Editing a Minibinder Against a Desulfatiglans Receiver Domain

The target is a putative response regulator receiver domain protein from Desulfatiglans.

Target sequence: MGEHPSVKVLIVEKSAEISQTLKSILEKRGFDISMEPGAEKGLQLLKEGGVALAFAGSTEEGIPTLELMRKIVMQSPMTSLILISELGNEELHEKAEGYGILGNIRPQAPTDGLDELIDTFDNIHKTLRTRK

Starting binder: NESEKERLRKLLWQFDIAIRMLRYDASEDDEQREAAEDQAELLEELKKKLKKKSTEKSEEKAEKVLREVFAYLRNGSGPDDLEEEILEVLEAV

Backbone model:
């Protein structure tokens, strides 16, 4: 089996249960996973570059998820983003408009809809890497 | 219905992703930077039209254009007619 670089994913979420669940699924898909419970260190890792996909949820600092969303998108505009939040669909539509998120997963059921979001990310990144 | 609204919402978010990436990943080359901004502006207009009124056909055309934009962003895959493709969809919608 030949070597190729794994796509880097960062999970910014204080719940170890949620983070480990996401990591398990993402590793089966071949991603390279980093987990950070704090927003400050998560944002610093994003600043170093190379993170293609990020999950943004609850953090040790307790900052609002939409504030973390804004910081990630402004600081790392080439990173795709999935929120982990209880925000409703209409609120997400209104408040995430203009930032460009892939979607949202629920903290209570973080696997619901996750495969579809990962597929969307893959389609975007496969298209970005594919020359025709 | 709710399924159709969610599909459109996710499509509109993908427009936001593409627009952001075009504007951020602009080259220091003036022509490439201007072309990316022109493409982003056309995508903004297409997004506005889809928000106002969309059909299954117009959404499919928009999805195709977004795939081509994403291919351009990563591969540099000959964007000679990308602006015209966006414009054609914009006028057809």
């Amino acid at each position: 089996m030949g070597e190729h670089p794994s796509v880097k994913v960062l999970i910014v979420e204080k719940s170890a249960e949620i983070s480990q669940t996401l990591k398990s699924i993402l590793e089966k898909r071949g991603f390279d996973i980093s987990m950070e419970p704090g927003a400050e260190k998560g944002l610093q890792l994003l600043k170093e570059g190379g993170v293609a996909l990020a999950f943004a949820g609850s953090t040790e600092e307790g900052i609002p998820t939409l504030e973390l969303m804004r910081k990630i998108v402004m600081q790392s505009p080439m990173t795709s983003l999935i929120l982990i939040s209880e925000l409703g669909n209409e609120e997400l539509h209104e408040k995430a408009e203009g930032y460009g998120i892939l979607g949202n997963i629920r903290p209570q059921a973080p696997t619901d809809g996750l495969d579809e979001l990962i597929d969307t990310f893959d389609n975007i990144h496969k298209t970005l890497r594919t020359r025709k | 219905n709710e399924s159709e609204k969610e599909r459109l919402r996710k499509l509109l978010w993908q427009f936001d992703i593409a627009i952001r990436m075009l504007r951020y990943d602009a080259s220091e080359d003036d022509e490439q930077r201007e072309a990316a901004e022109d493409q982003a502006e056309l995508l903004e207009e297409l997004k506005k039209k889809l928000k106002k009124k969309s059909t299954e056909k117009s959404e499919e055309k928009a999805e195709k254009v977004l795939r081509e934009v994403f291919a351009y962003l990563r591969n540099g895959s000959g964007p000679d007619d990308l602006e015209e493709e966006i414009l054609e969809v914009l006028e057809a919608v």

Every structure and outcome here is computed, and none has been confirmed by experiment.

Problem: Binder Q14, on helix 1, grazes target T120, and R74, on helix 3, rests against target L128. What follows from Q to K at position 14 and R to H at position 74?

Solution: The candidate comes out behind in the prediction, so the starting design remains the current lead. K14 still grazes T120, while H74 meets target T127 instead of L128. The shorter histidine may lose useful reach, but either edit could be responsible.

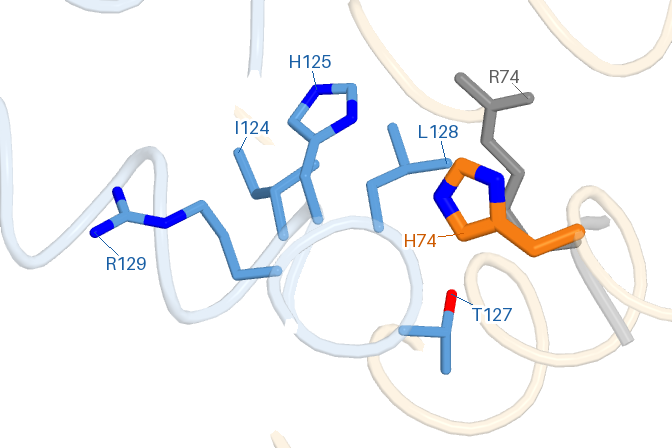
R to H at position 74 near target T127 and L128, with the old side chain gray, the new one orange and target residues blue. These views use one predicted model apiece and draw its polar contacts as dashes; the text counts only contacts that most of the models share.

Problem: On binder helix 1, R9 lies against target N89 and H93, and I17 against target G100, I101, L102 and I124. How do R to Y at position 9 and I to L at position 17 fare?

Solution: Predicted binding is stronger, and this becomes the current lead. Y9 keeps arginine's partners and adds packing and a hydrogen bond with target E90, while L17 touches only G100. Elsewhere, binder K5 forms a salt bridge with E90 and R74 bonds to the target K126 backbone. A broad ring may suit the surface around H93, though neither edit is tested alone.

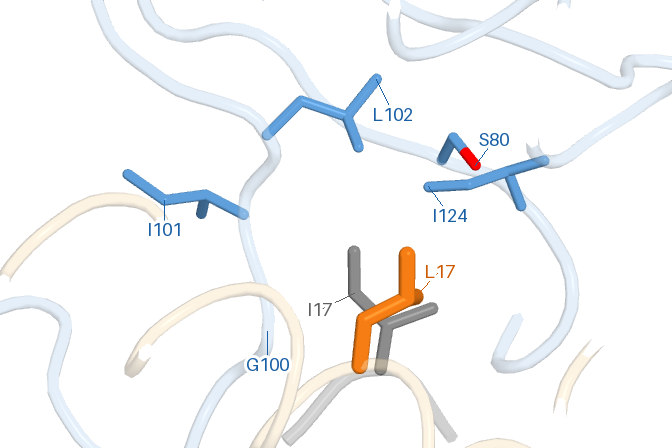
I to L at position 17, with target G100, I101, L102 and I124.

Problem: Binder Y9 covers target N89, E90 and H93. Binder R20 touches target V73 and P77 and hydrogen-bonds to the backbone of P77, T79, Y99 and G100. What happens with Y to W at position 9 and R to E at position 20?

Solution: The predicted loss is large, and both edits are dropped. The binder no longer settles reliably on the target, so no new contacts can be read. Glutamate cannot donate hydrogen bonds to backbone carbonyls as arginine does, making it the likelier cause, although tryptophan's bulk may contribute.

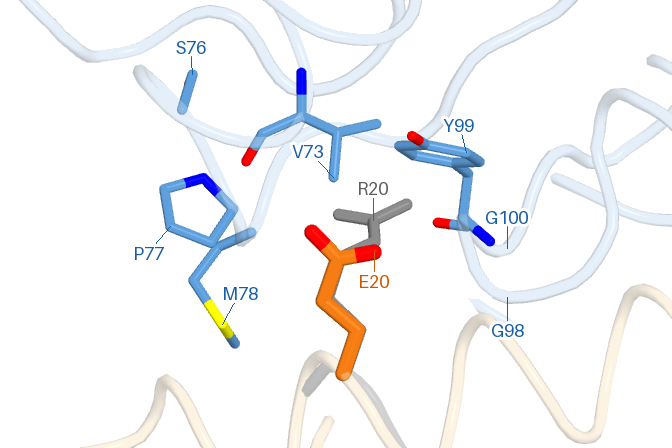
R to E at position 20, laid onto the earlier design's pose, near target P77, Y99 and G100.

Problem: Binder K51, on helix 2, forms a salt bridge with target E97. Does K to R at position 51 make a difference?

Solution: The prediction is essentially level, and lysine stays. R51 makes the same bridge, suggesting that either positive side chain serves. The bridge from binder K10 to target E116 and the R74 bond to target K126 disappear without evident cost.

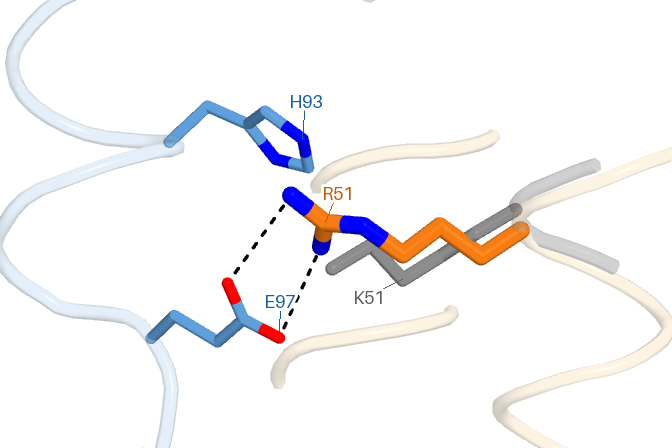
K to R at position 51, beside target H93 and E97.

Problem: Binder A71 brushes target T127, while R74 lies along target K126 through R129 and bonds to the K126 backbone. What comes of A to K at position 71 and R to E at position 74?

Solution: Predicted binding hardly moves, and neither edit is kept. K71 finds no lasting partner, and E74 touches and hydrogen-bonds to T127. Tolerance of a charge reversal suggests that arginine is not essential here.

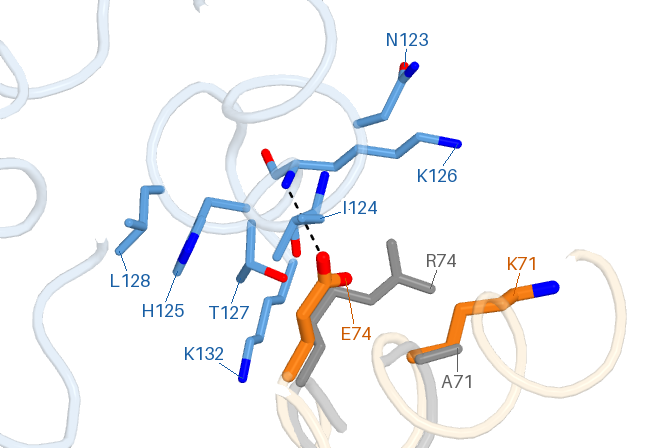
A to K at position 71 and R to E at position 74, near target K126, T127 and L128.

Problem: Binder L17 sits against target G100. How does L to M at position 17 compare?

Solution: It scores about even with the current lead, which keeps leucine. M17 touches target L102 as well as G100. Both side chains are nonpolar and similar in size, so they probably fill this space comparably.

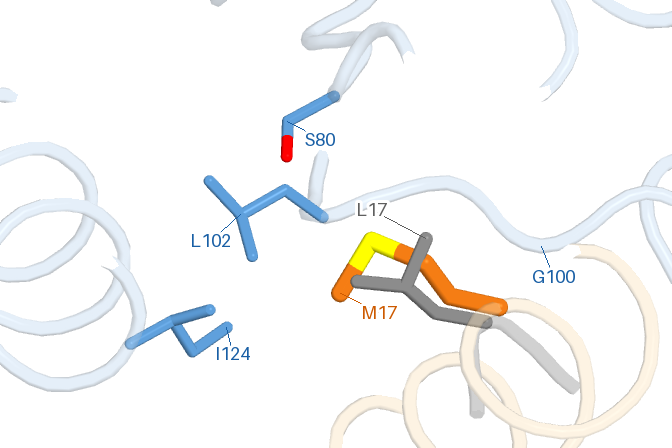
L to M at position 17, with target S80, G100, L102 and I124.

Problem: Binder M21, on helix 1, contacts target M78 and L128. What does M to Y at position 21 bring?

Solution: There is no clear predicted change, so methionine remains. Y21 keeps the M78 contact and hydrogen-bonds to target S80 and the backbone of M78 and S80. However, the L128 contact goes, as does the bridge from binder K10 to target E116. The new bonds may merely offset these losses and the cost of displacing water.

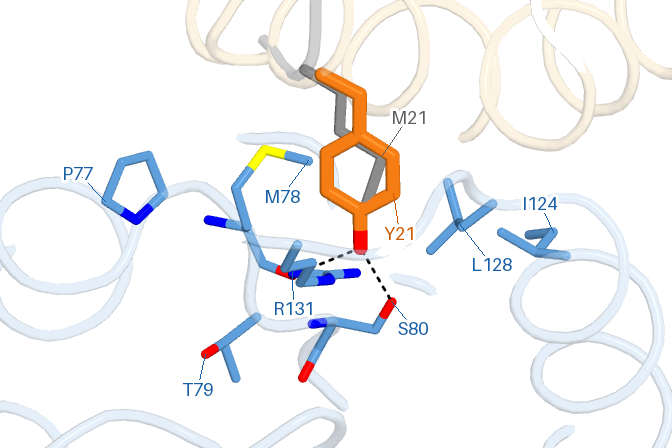
M to Y at position 21, among target M78, S80 and L128.

Problem: Binder Y9 lies over target N89, E90 and H93, hydrogen-bonding to E90. What is the effect of Y to F at position 9, which removes the hydroxyl?

Solution: The two are about tied in the prediction, and tyrosine stays. F9 covers the same residues without the hydrogen bond, and binder R74 loses its bond to target K126. The ring therefore seems to matter more than its hydroxyl.

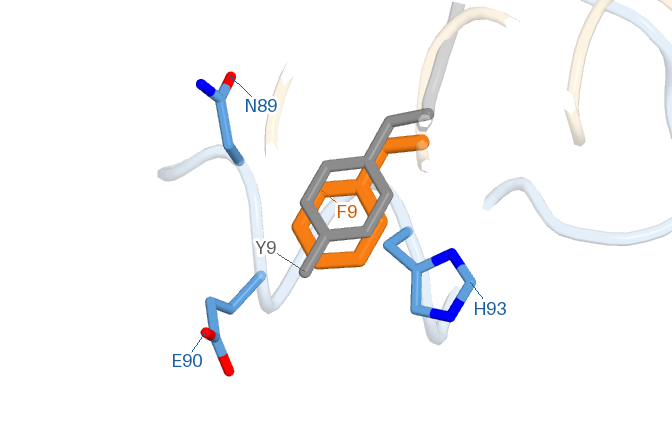
Y to F at position 9, against target N89, E90 and H93.

Problem: Binder K47, on helix 2, leans on target E97 and forms a salt bridge with it, while N75, on helix 3, has no regular partner. Where do K to Y at position 47 and N to W at position 75 leave the design?

Solution: Predicted binding is weaker, and the current lead holds. Y47 touches E97 and hydrogen-bonds to it, W75 reaches target L128, and binder R20 loses its bond to the target G100 backbone. Giving up the charge pair or disturbing R20 could each explain the result.

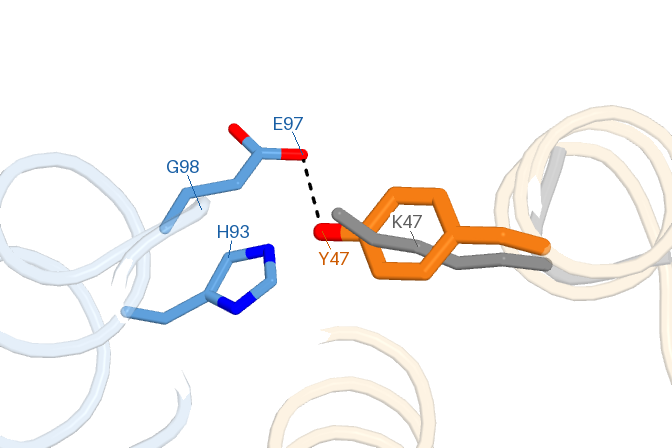
K to Y at position 47, near target H93, E97 and G98.

Problem: Binder E6, early in helix 1, only skims target N89. What does E to N at position 6 do?

Solution: This single edit gives a predicted gain and joins the current lead. N6 sits against N89 and hydrogen-bonds to it, although binder R74 loses its bond to target K126. A short amide that can both donate and accept hydrogen bonds plausibly fits better, and removing a negative charge near target E90 may also help.

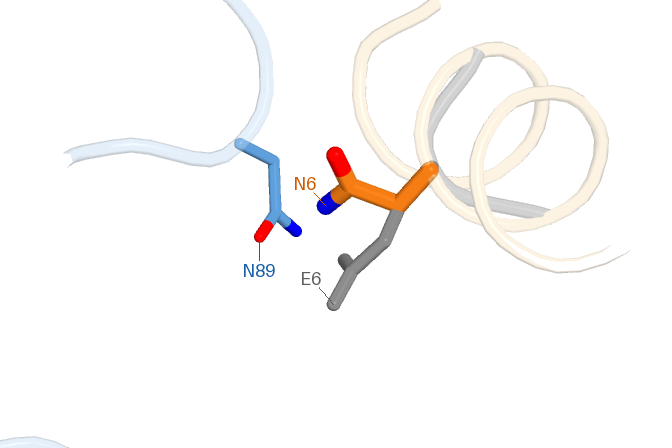
E to N at position 6, beside target N89.

Problem: On binder helix 1, W13 spreads across target N89, L92, H93, I101 and G103, and D25 forms a salt bridge with target R131. What results from W to G at position 13 and D to L at position 25?

Solution: The candidate comes out ahead in the prediction, and both edits are carried forward. G13 has only faint contact with target G100 and I101, and L25 has no consistent partner, so the contacts do not explain the gain. Removing tryptophan might let the helix seat more comfortably, or leucine might stabilize the helix.

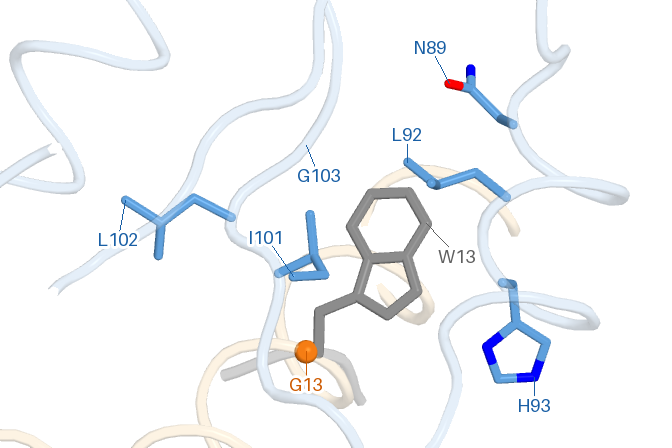
W to G at position 13, facing target L92, H93, I101 and G103.

Problem: Neither binder K48, on helix 2, nor N75 holds a steady contact with the target. Do K to E at position 48 and N to D at position 75 matter?

Solution: The prediction stays much the same, and the edits are set aside. E48 brings its negative charge near target E97, while D75 remains unengaged. Both positions probably have enough solvent around them to tolerate the change.

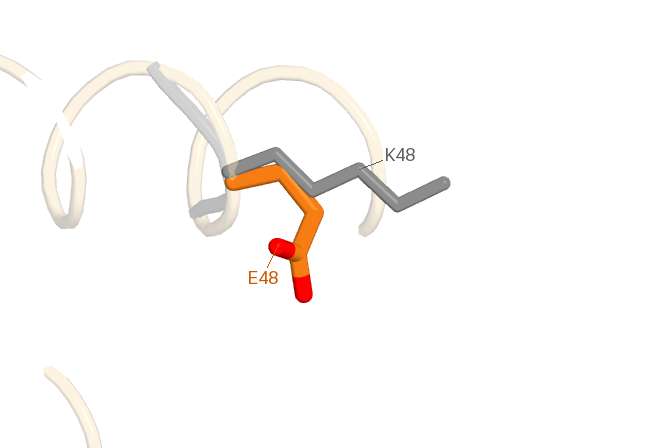
K to E at position 48, with no target residue close enough to be drawn.

Problem: Binder G13 lightly meets target G100 and I101, and R67, on helix 3, has no settled partner. What about G to H at position 13 and R to W at position 67?

Solution: The result is neither a predicted gain nor a loss, so the current lead is unchanged. H13 contacts target A96 and I101, and W67 lies against target N123 and I124. Added contact alone does not appear to be enough at these sites.

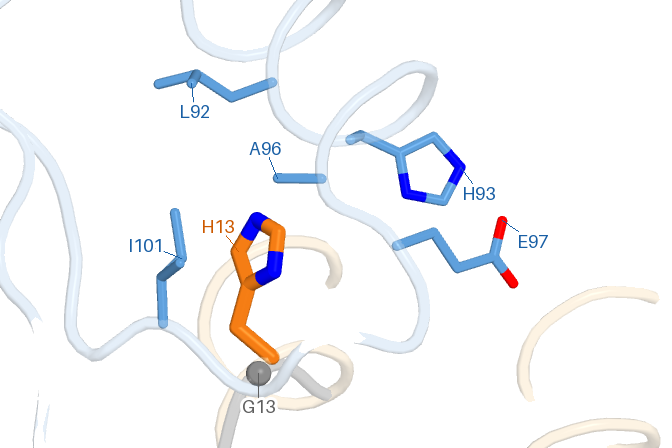
G to H at position 13, near target H93, A96 and I101.

Problem: Binder Y24, on helix 1, rests on target P77 and M78, and F70, on helix 3, on target I124. How does the design respond to Y to F at position 24 and F to W at position 70?

Solution: Predicted binding is about equal, and neither edit is adopted. F24 and W70 keep the same partners. Each swap preserves an aromatic face against nonpolar side chains, which is probably what these spots need.

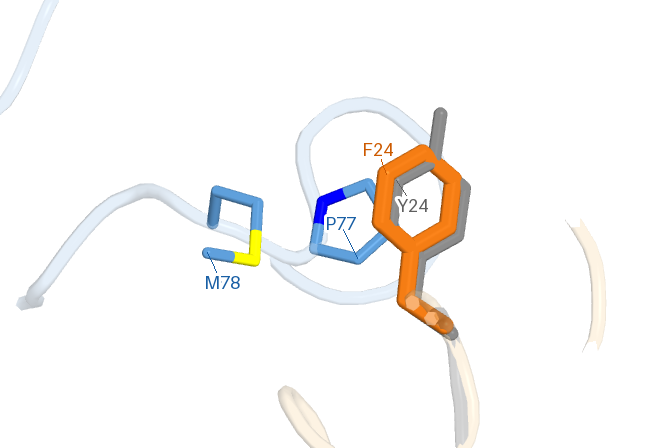
Y to F at position 24, against target P77 and M78.

Problem: Binder L12 just reaches target H93, and L17 now contacts target G100 and I124. What follows from L to M at position 12 and L to E at position 17?

Solution: The candidate scores below the current lead and is discarded. M12 settles against H93, while E17 keeps G100, loses I124 and hydrogen-bonds to target S80. Burying a charge in a largely nonpolar site is the likely cost, though the methionine's share is unknown.

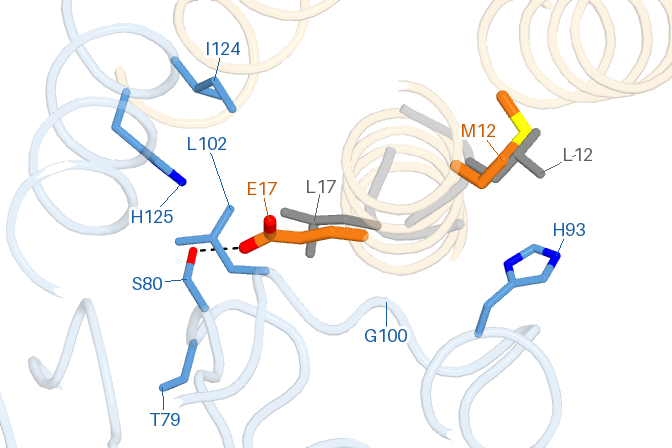
L to M at position 12 and L to E at position 17, with target S80, H93, G100 and I124.

Problem: Binder G13 sits loosely by target G100 and I101, and R20 bonds to the backbone of target P77, T79, Y99 and G100. What happens with G to S at position 13 and R to K at position 20?

Solution: The candidate falls far behind in the prediction, and neither edit survives. S13 bonds to the I101 backbone. K20 still touches target V73 and P77 and bonds to P77 and Y99, but loses T79 and G100. Serine is not tested alone, yet both large losses involve replacing R20. This suggests that the loops need arginine's broad fan of hydrogen-bond donors, beyond its positive charge.

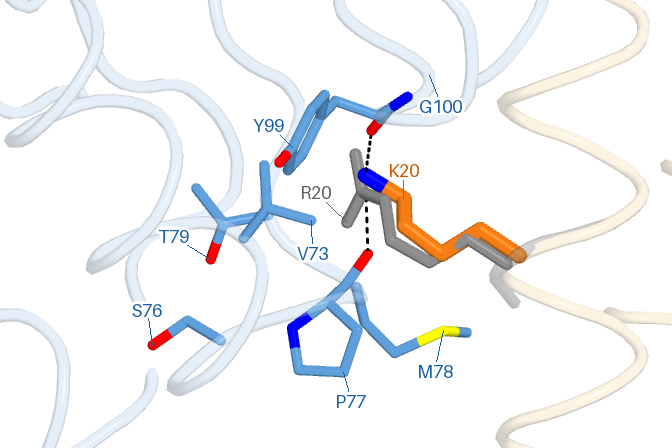
R to K at position 20, among target P77, T79, Y99 and G100.

Problem: Binder K5, on helix 1, now has no stable target contact, and F70 rests on target I124. How do K to F at position 5 and F to Y at position 70 fare?

Solution: Predicted binding is weaker, so the current lead stands. F5 finds no partner, and Y70 stays on I124. Binder N6 loses its packing against target N89, and Y9 slips away from N89 and E90. Those losses lie close to position 5, hinting that phenylalanine unsettles that end of the helix, though the tyrosine may play a part.

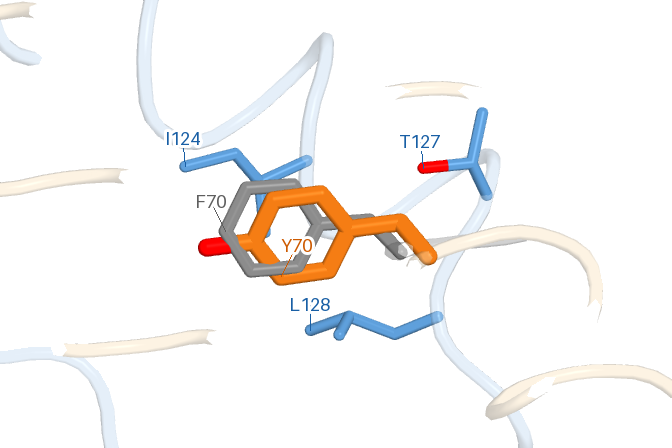
F to Y at position 70, near target I124, T127 and L128.

The best design overall scores far above the start, with a confidently predicted interface. It carries E to N at position 6, R to Y at position 9, W to G at position 13, I to L at position 17 and D to L at position 25.

Final binder: NESEKNRLYKLLGQFDLAIRMLRYLASEDDEQREAAEDQAELLEELKKKLKKKSTEKSEEKAEKVLREVFAYLRNGSGPDDLEEEILEVLEAV

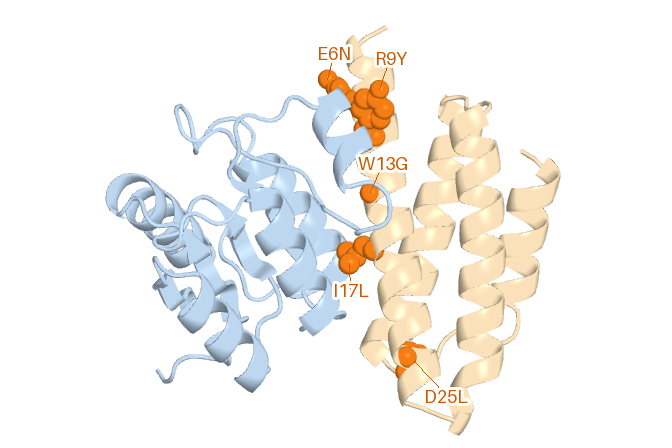
The whole final complex, with the target pale blue, the binder pale orange and side chains that differ from the start as orange spheres.

Above all, the predictions favor arginine at binder position 20, bonding to the target backbone at P77, T79, Y99 and G100. Along the same helix, they favor asparagine at 6 for target N89, tyrosine or phenylalanine at 9 over target N89, E90 and H93, and leucine or methionine at 17 against target G100. Position 13 needs no large side chain. The best design also keeps D16 bonded to the target G98 backbone, M21 against target M78, aromatic rings at 24 and 70 against target P77 and I124, and positive side chains at 47 and 51 for target E97.

Judging from paired edits, the predictions argue against replacing R20, even with lysine, and more tentatively against a negative charge at 17, losing the charge at 47 or an aromatic ring at 5. Extra contacts and hydrogen bonds do not by themselves promise stronger predicted binding.